The target is the Cu(I)-responsive transcriptional regulator from Pseudohongiella nitratireducens.

Target sequence: MSMINIGEAARQSGVSAKMLRHYEQIGLIEPATRSDSGYRLYTPAAISTLIFIRHARDLGFSTAQISDLLHLRNDPQRASSEVKSVAEDHLQELHEQQQRLTQMISMLQEMISQCPGGNNPDCAILKKIDSMEAS

Starting minibinder sequence: SYDRRLAVRIFEENSDRLRKLTPADASDELARLFLEEYPQYGLEDEDIPMVYTYADEIIAEVAPYFFQ

In silico complex, binder last:
């Protein structure tokens, strides 16, 4: 035996019960087996999959990337280069995010350094934000 | 947080279909229908559990008299 209910599956996987229902709804995981009473039951394999999903989410992978990783994880014929490619693409996205954050931090630091503070209503920060490009 | 009244509207608009399901399946379907409207209402991923909460609450409220 090894099938457990949704509450226990959530506890063991670290994925909330509502997210479990959502992952099933969008096809990221297989539909749960139903008990005679109609409630969801999960196998150890399903729990392993949920834990994998949670860890991939913690690394910032998108749902589409997680679906790709799950297909590769379940494919005994996979080439490790396929998995590496998914990870490399994601790493590039994270680097781009890091660059954008660095640019935002630098911009705010410059704005703050140019604002005298105090009671004067004339503020470099507000002027810069008013003039920024929308794109 | 998110507006429960929107979930009620979606329930009412789809009641004929939802009535034919079990209460558990109706809750999931209501949540799915709400999430299809998701981009229009500006939901974030962190709001998804709340959608399921509202769906469960609505279905539980109507369950004594709604289902076939």
């Amino acid at each position: 035996m090894s099938m457990i209910n949704i509450g226990e599956a959530a506890r063991q996987s670290g994925v909330s019960a509502k997210m479990l229902r959502h992952y099933e709804q969008i096809g990221l995981i297989e539909p749960a087996t139903r008990s005679d009473s109609g409630y969801r039951l999960y196998t150890p394999a399903a729990i392993s999959t949920l834990i994998f999903i949670r860890h991939a989410r913690d690394l910032g992978f998108s749902t589409a990337q997680i679906s790709d990783l799950l297909h590769l994880r379940n494919d005994p014929q996979r080439a490790s280069s396929e998995v590496k490619s998914v990870a490399e693409d994601h790493l590039q996205e994270l680097h781009e995010q890091q660059q954008r954050l660095t640019q935002m931090i630098s911009m705010l630091q410059e704005m703050i350094s140019q604002c005298p503070g105090g009671n004067n209503p004339d503020c470099a920060i507000l002027k810069k934000i008013d003039s920024m490009e929308a794109s | 947080s998110y507006d429960r009244r929107l979930a009620v509207r979606i329930f009412e608009e789809n009641s004929d279909r939802l009535r034919k399901l079990t209460p558990a399946d109706a809750s999931d379907e209501l949540a799915r229908l709400f999430l299809e409207e998701y981009p229009q209402y500006g939901l974030e991923d962190e709001d998804i559990p709340m959608v399921y909460t509202y769906a469960d609450e609505i279905i539980a409220e109507v369950a004594p008299y709604f289902f076939q």

All structures and changes in binding described here were computed, and none was measured.

## Mutant 1: Y52W

Y52W, in helix 4 of the binder, gave a poorer predicted binder than the starting design. The model could not place either protein reliably on the target, so no contacts explain why the larger ring fared worse. Tyrosine stayed.

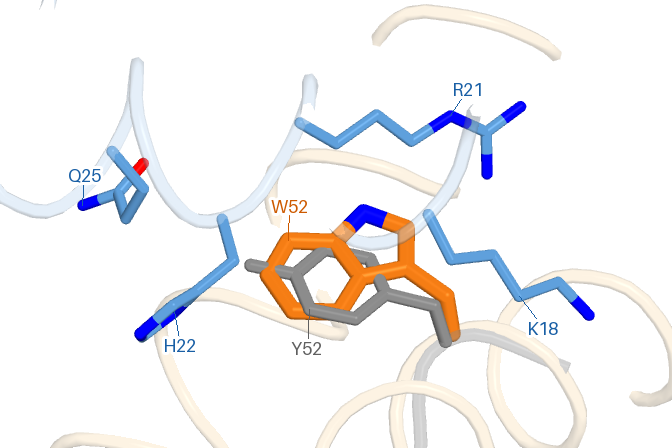
Y52W with target residues K18, R21, H22 and Q25, showing the old side chain in gray, the new one in orange and the target's residues in blue. Only one of the repeated predictions is pictured each time, with dashes for its possible hydrogen bonds; the text follows the consensus of the predictions, so the two can differ.

## Mutant 2: D28H

D28H, in binder helix 2, was predicted to impair binding and was dropped. It exchanged a negative charge for a mostly neutral ring, but with the binding mode uncertain before and after, the loss could not be traced to a contact.

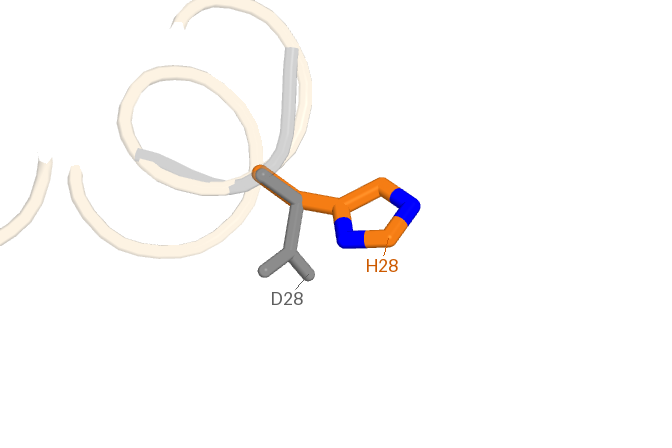
D28H, with the old binder superimposed on the new pose and no target residue close enough to be drawn.

## Mutant 3: A24K

A24K underperformed the starting design in silico. A long, positive side chain replaced a methyl group in helix 2, and the complex remained too uncertain to interpret. Alanine was retained.

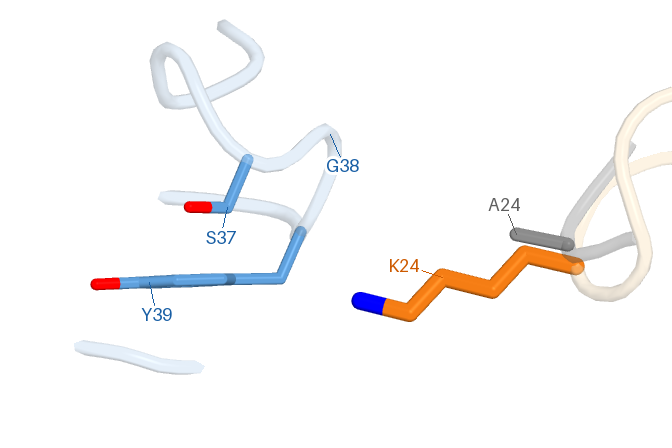
A24K with target residues S37, G38 and Y39.

## Mutant 4: L35Y

L35Y left predicted binding about the same. An aromatic ring at this helix 2 position did not settle the binder into a dependable pose, and the starting sequence remained the best design so far.

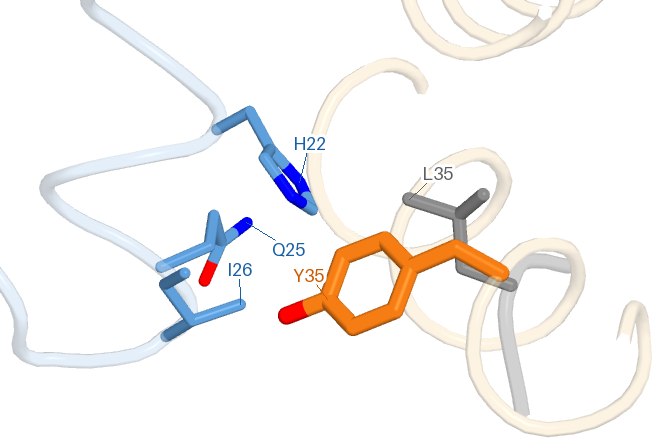
L35Y with target residues H22, Q25 and I26.

## Mutant 5: Y52F

Y52F was a predicted gain and was carried forward. Where the tyrosine design had no reliable placement, this mutant docked with F52 against K18, R21, H22 and Q25, all on a helical stretch of the target.

These target residues are polar, but their side chains also offer carbon chains and flat faces on which a ring can rest. The substitution removed only a hydroxyl group. Together with the Y52W result, this suggests that the site suits a plain phenyl ring and has trouble accommodating extra bulk or a polar group on it.

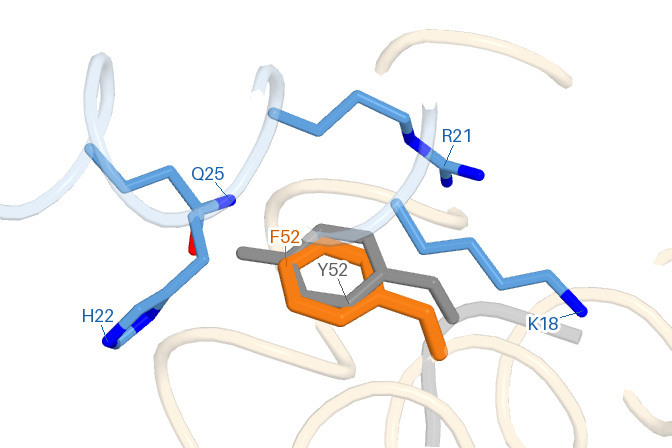
Y52F with target residues K18, R21, H22 and Q25.

## Mutant 6: G42A

G42A, in helix 3, was predicted to improve binding and joined F52 in the best design so far. Neither glycine nor alanine made a consistent contact with the target, so the interface does not explain the gain. Alanine favors helices more than glycine does and may have steadied the binder's own fold.

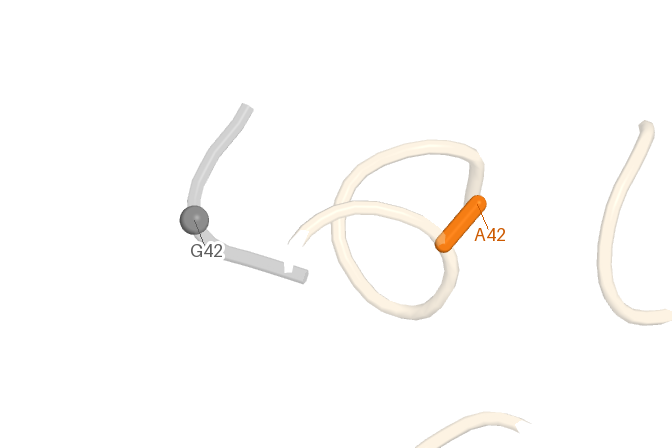
G42A, with the old binder superimposed on the new pose and no target residue near enough to show.

## Mutant 7: D28E

D28E was predicted to be severely damaging. In the best design so far, D28 formed salt bridges with the target's helical R21 and with R40 on a strand, and it hydrogen bonded to Q25 in a contact involving backbone. With glutamate, the binder no longer had a reliable pose.

The charge was unchanged and the side chain only one carbon longer, so the two arginines probably need the carboxylate at a particular distance. Aspartate stayed.

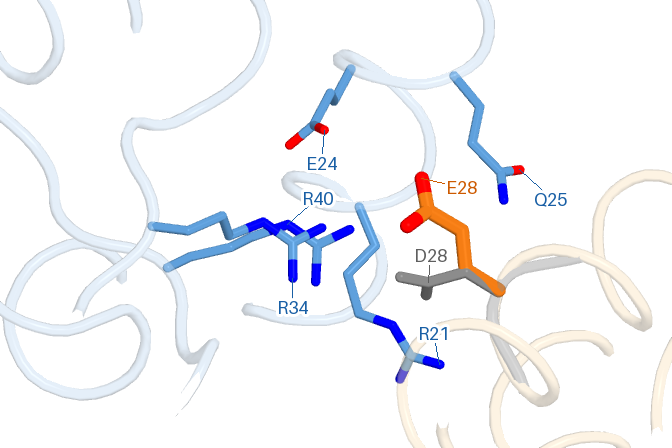
D28E superimposed on the earlier pose, with target residues R21, E24, Q25, R34 and R40.

## Mutant 8: D28N

D28N brought a large predicted loss and was discarded. Asparagine is close to aspartate in size but, being neutral, cannot form the salt bridges to the target's R21 and R40, and the docking became uncertain. Read alongside D28E, this implies that both charge and length matter here.

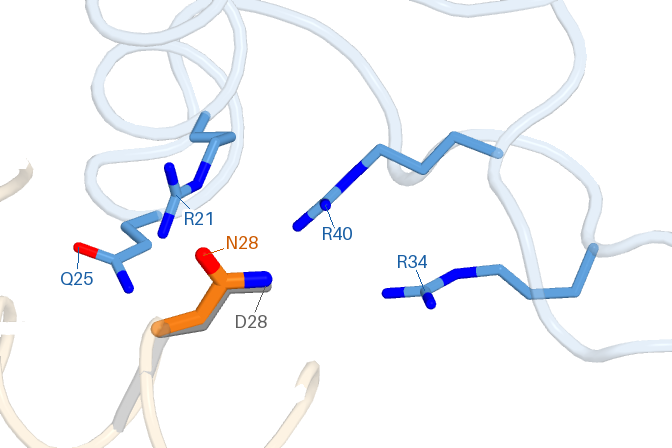
D28N superimposed on the earlier pose, with target residues R21, Q25, R34 and R40.

## Mutant 9: D56E

D56E made a far poorer predicted binder. D56, one turn along helix 4 from F52, formed a second salt bridge to the target's R21, and the glutamate mutant could not be placed with confidence. R21 touched the binder's D28, F52 and D56 at once, so it may have had little freedom to adjust to a longer partner. D56 was kept.

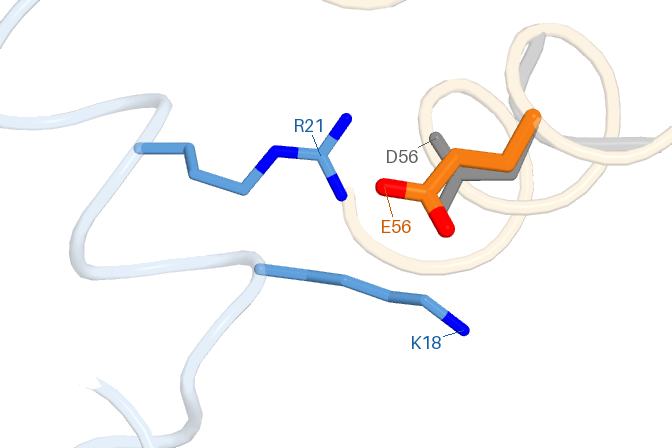
D56E superimposed on the earlier pose, with target residues K18 and R21.

## Mutant 10: T53Y

T53Y was predicted to impair binding sharply and was not kept. T53, in helix 4, had hydrogen bonded to the target's K18, whereas tyrosine left the binder without a well-defined position. Tyrosine also has a hydroxyl, but at the end of a large ring that may have crowded K18 or the binder's neighboring F52.

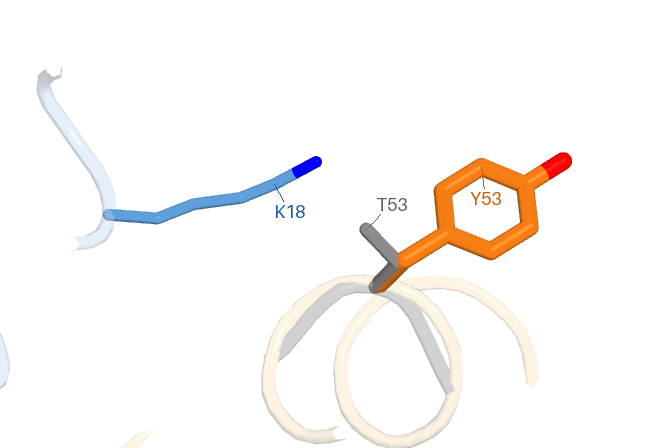
T53Y superimposed on the earlier pose, with target residue K18.

## Mutant 11: P49E

P49E outperformed the best design so far by a wide margin in silico and was adopted, alongside A42 and F52. Proline had rested against the target's K18 and M19. Glutamate preserved both contacts and added a hydrogen bond to S16, in a target loop.

The carbons of glutamate can supply packing while its carboxylate accepts a hydrogen bond, and a negative charge suits a surface rich in lysine and arginine. Removing proline may also have made helix 4 more regular. This one mutant could not separate those effects.

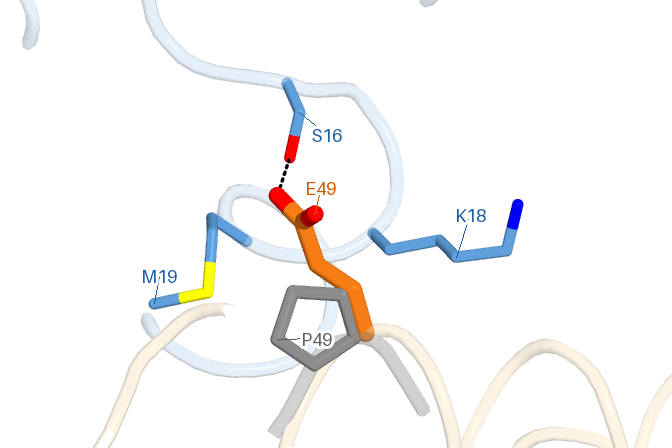
P49E with target residues S16, K18 and M19.

## Mutant 12: D28Y

D28Y was a much poorer predicted binder than the best design so far. A bulky, neutral ring replaced the carboxylate that bridged the target's R21 and R40, and no trustworthy pose remained, even with E49 present. Like histidine, glutamate and asparagine, tyrosine apparently could not stand in for a short acid, so D28 stayed.

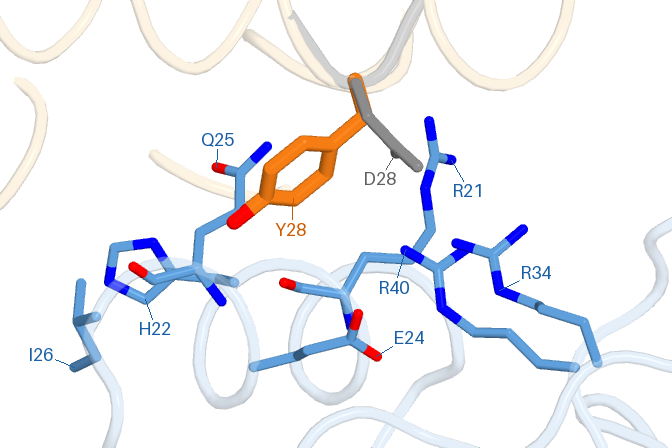
D28Y superimposed on the earlier pose, with target residues R21, H22, E24, Q25, I26, R34 and R40.

## Mutant 13: F52S

F52S caused a steep predicted loss and was rejected. Of the four target residues that phenylalanine touched, serine reached only K18, giving up R21, H22 and Q25. The binder's D56 gained a salt bridge with K18, but this evidently did not make up for the missing ring.

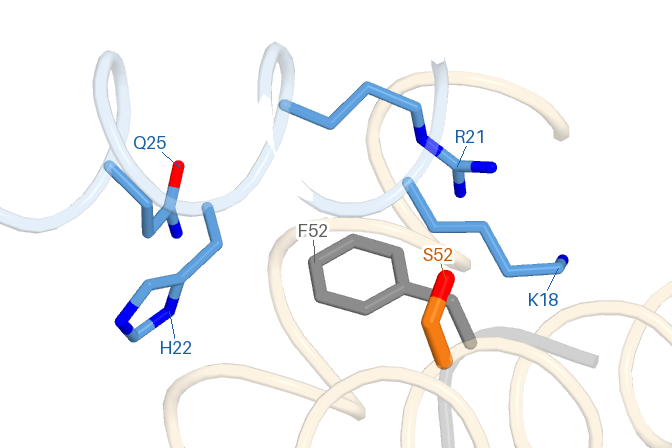
F52S with target residues K18, R21, H22 and Q25.

## Mutant 14: F52M

F52M also underperformed heavily in silico. Methionine still lay against the target's K18, R21 and H22, but it lost Q25. Hydrophobicity alone therefore seemed insufficient, perhaps because a flexible chain cannot cover the patch as a flat, rigid ring does. Phenylalanine was retained, having also fared better than tyrosine, tryptophan and serine.

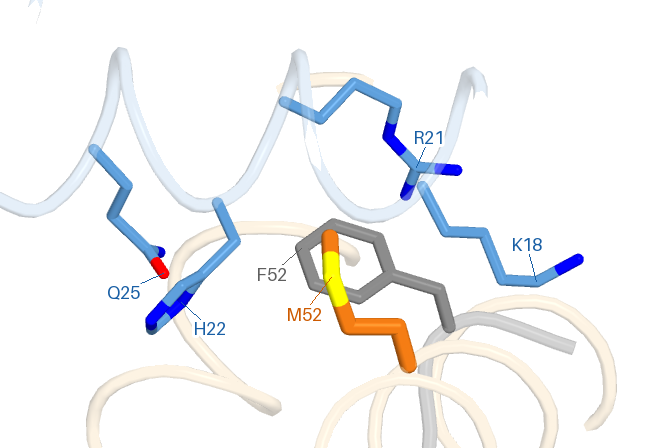
F52M with target residues K18, R21, H22 and Q25.

## Mutant 15: S27I

S27I was predicted to be highly damaging and was set aside. At this helix 2 position, serine and isoleucine both only grazed the target's R21. The visible change lay elsewhere, as the binder's F52 lost its contact with Q25. The larger, branched side chain may have shifted the binder's helices enough to unseat the ring slightly.

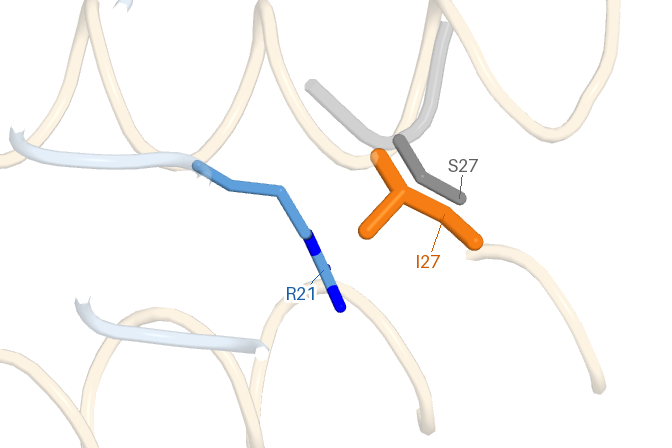
S27I with target residue R21.

## Mutant 16: D45K

D45K, in helix 4, was a predicted loss, so aspartate stayed. Lysine kept the packing against the target's M19 but lost the salt bridge to R57, an arginine that it would be expected to repel. The salt bridge from the binder's D25 to the target's R34 also disappeared, suggesting that the disturbance spread across the interface.

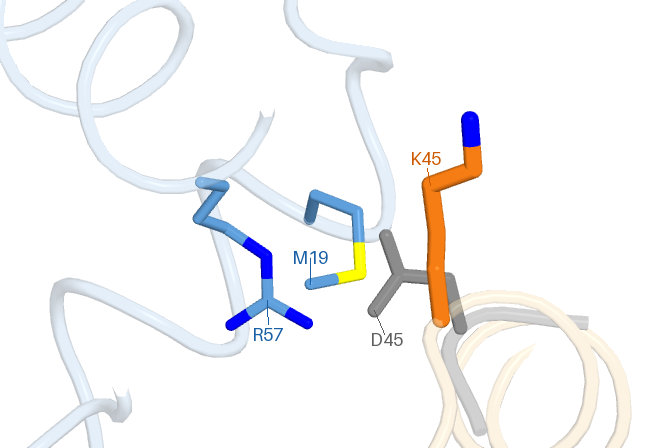
D45K with target residues M19 and R57.

## Mutant 17: D25T

D25T was predicted to be tolerated, with binding essentially unchanged, and was not carried forward. D25, in helix 2, formed a salt bridge with R34 on a target strand, while threonine made no lasting contact. Salt bridges exposed to water often contribute little, which may explain why this one was dispensable.

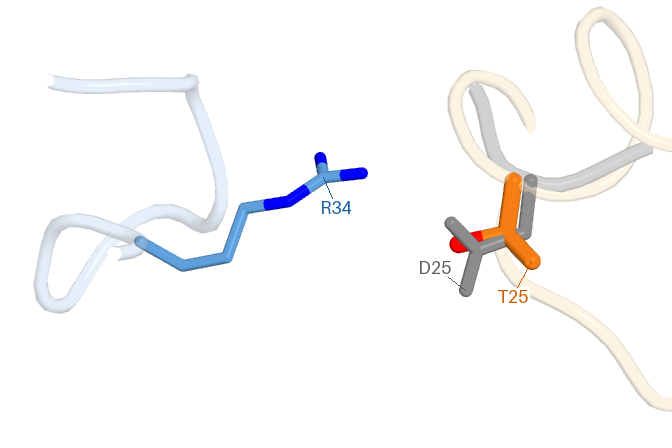
D25T with target residue R34.

## Mutant 18: S27V

S27V was predicted to impair binding greatly, and serine was kept. Valine, like serine, only brushed the target's R21, yet the binder lost both the contact of F52 with Q25 and the salt bridge of D25 with R34.

Since D25T had removed that bridge at little cost, the disturbance around F52, shared with S27I, was the likelier cause. Position 27 seemed to have little room for a branched, hydrophobic side chain.

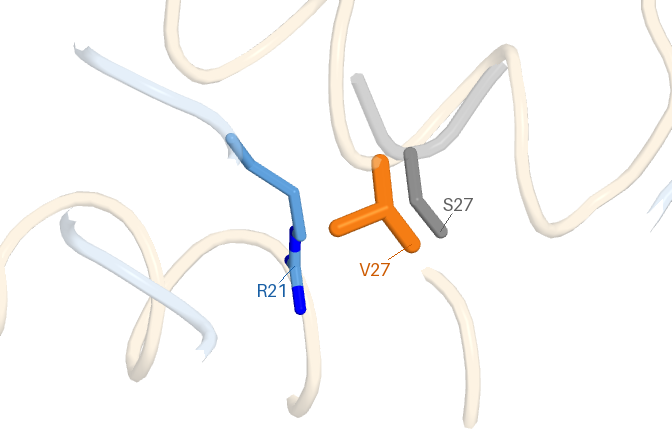
S27V with target residue R21.

## The resulting design

The best design overall was mutant 11, which combined G42A, P49E and Y52F. It was a far better predicted binder than the starting design and had a confidently modelled interface.

Final sequence: SYDRRLAVRIFEENSDRLRKLTPADASDELARLFLEEYPQYALEDEDIEMVFTYADEIIAEVAPYFFQ

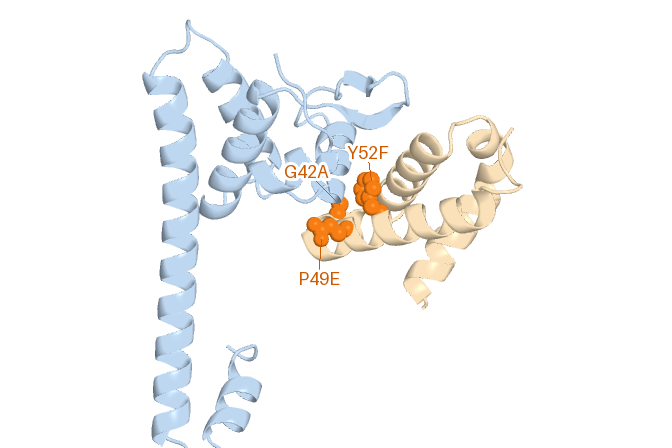
The whole final complex, with the target in pale blue, the binder in pale orange and the side chains that differ from the start as orange spheres.

## What this target wants

The predictions favored a binder that set one phenyl ring among acidic side chains on the target's positively charged face. Binder helix 4 supplied the ring, F52, which lay across the target's K18, R21, H22 and Q25. It also supplied E49, which packed against K18 and M19 and hydrogen bonded to S16. The binder's I48 touched M19 and H22, and its R32 touched Q25, although neither position was varied.

Aspartate was favored at binder position 28, facing the target's R21 and R40, and at 56, facing R21. At both, even glutamate was predicted to be very costly. At position 45, facing R57, the acid was preferred to lysine, whereas the salt bridge from position 25 to R34 appeared optional. Alanine was favored over glycine at 42, despite making no steady contact.

The predictions argued against replacing F52 with a larger, smaller, more polar or more flexible side chain, and against lengthening or neutralizing D28. They also favored keeping the small hydroxyl-bearing residues S27 and T53, avoiding branched hydrophobic side chains at the first and a bulky ring at the second.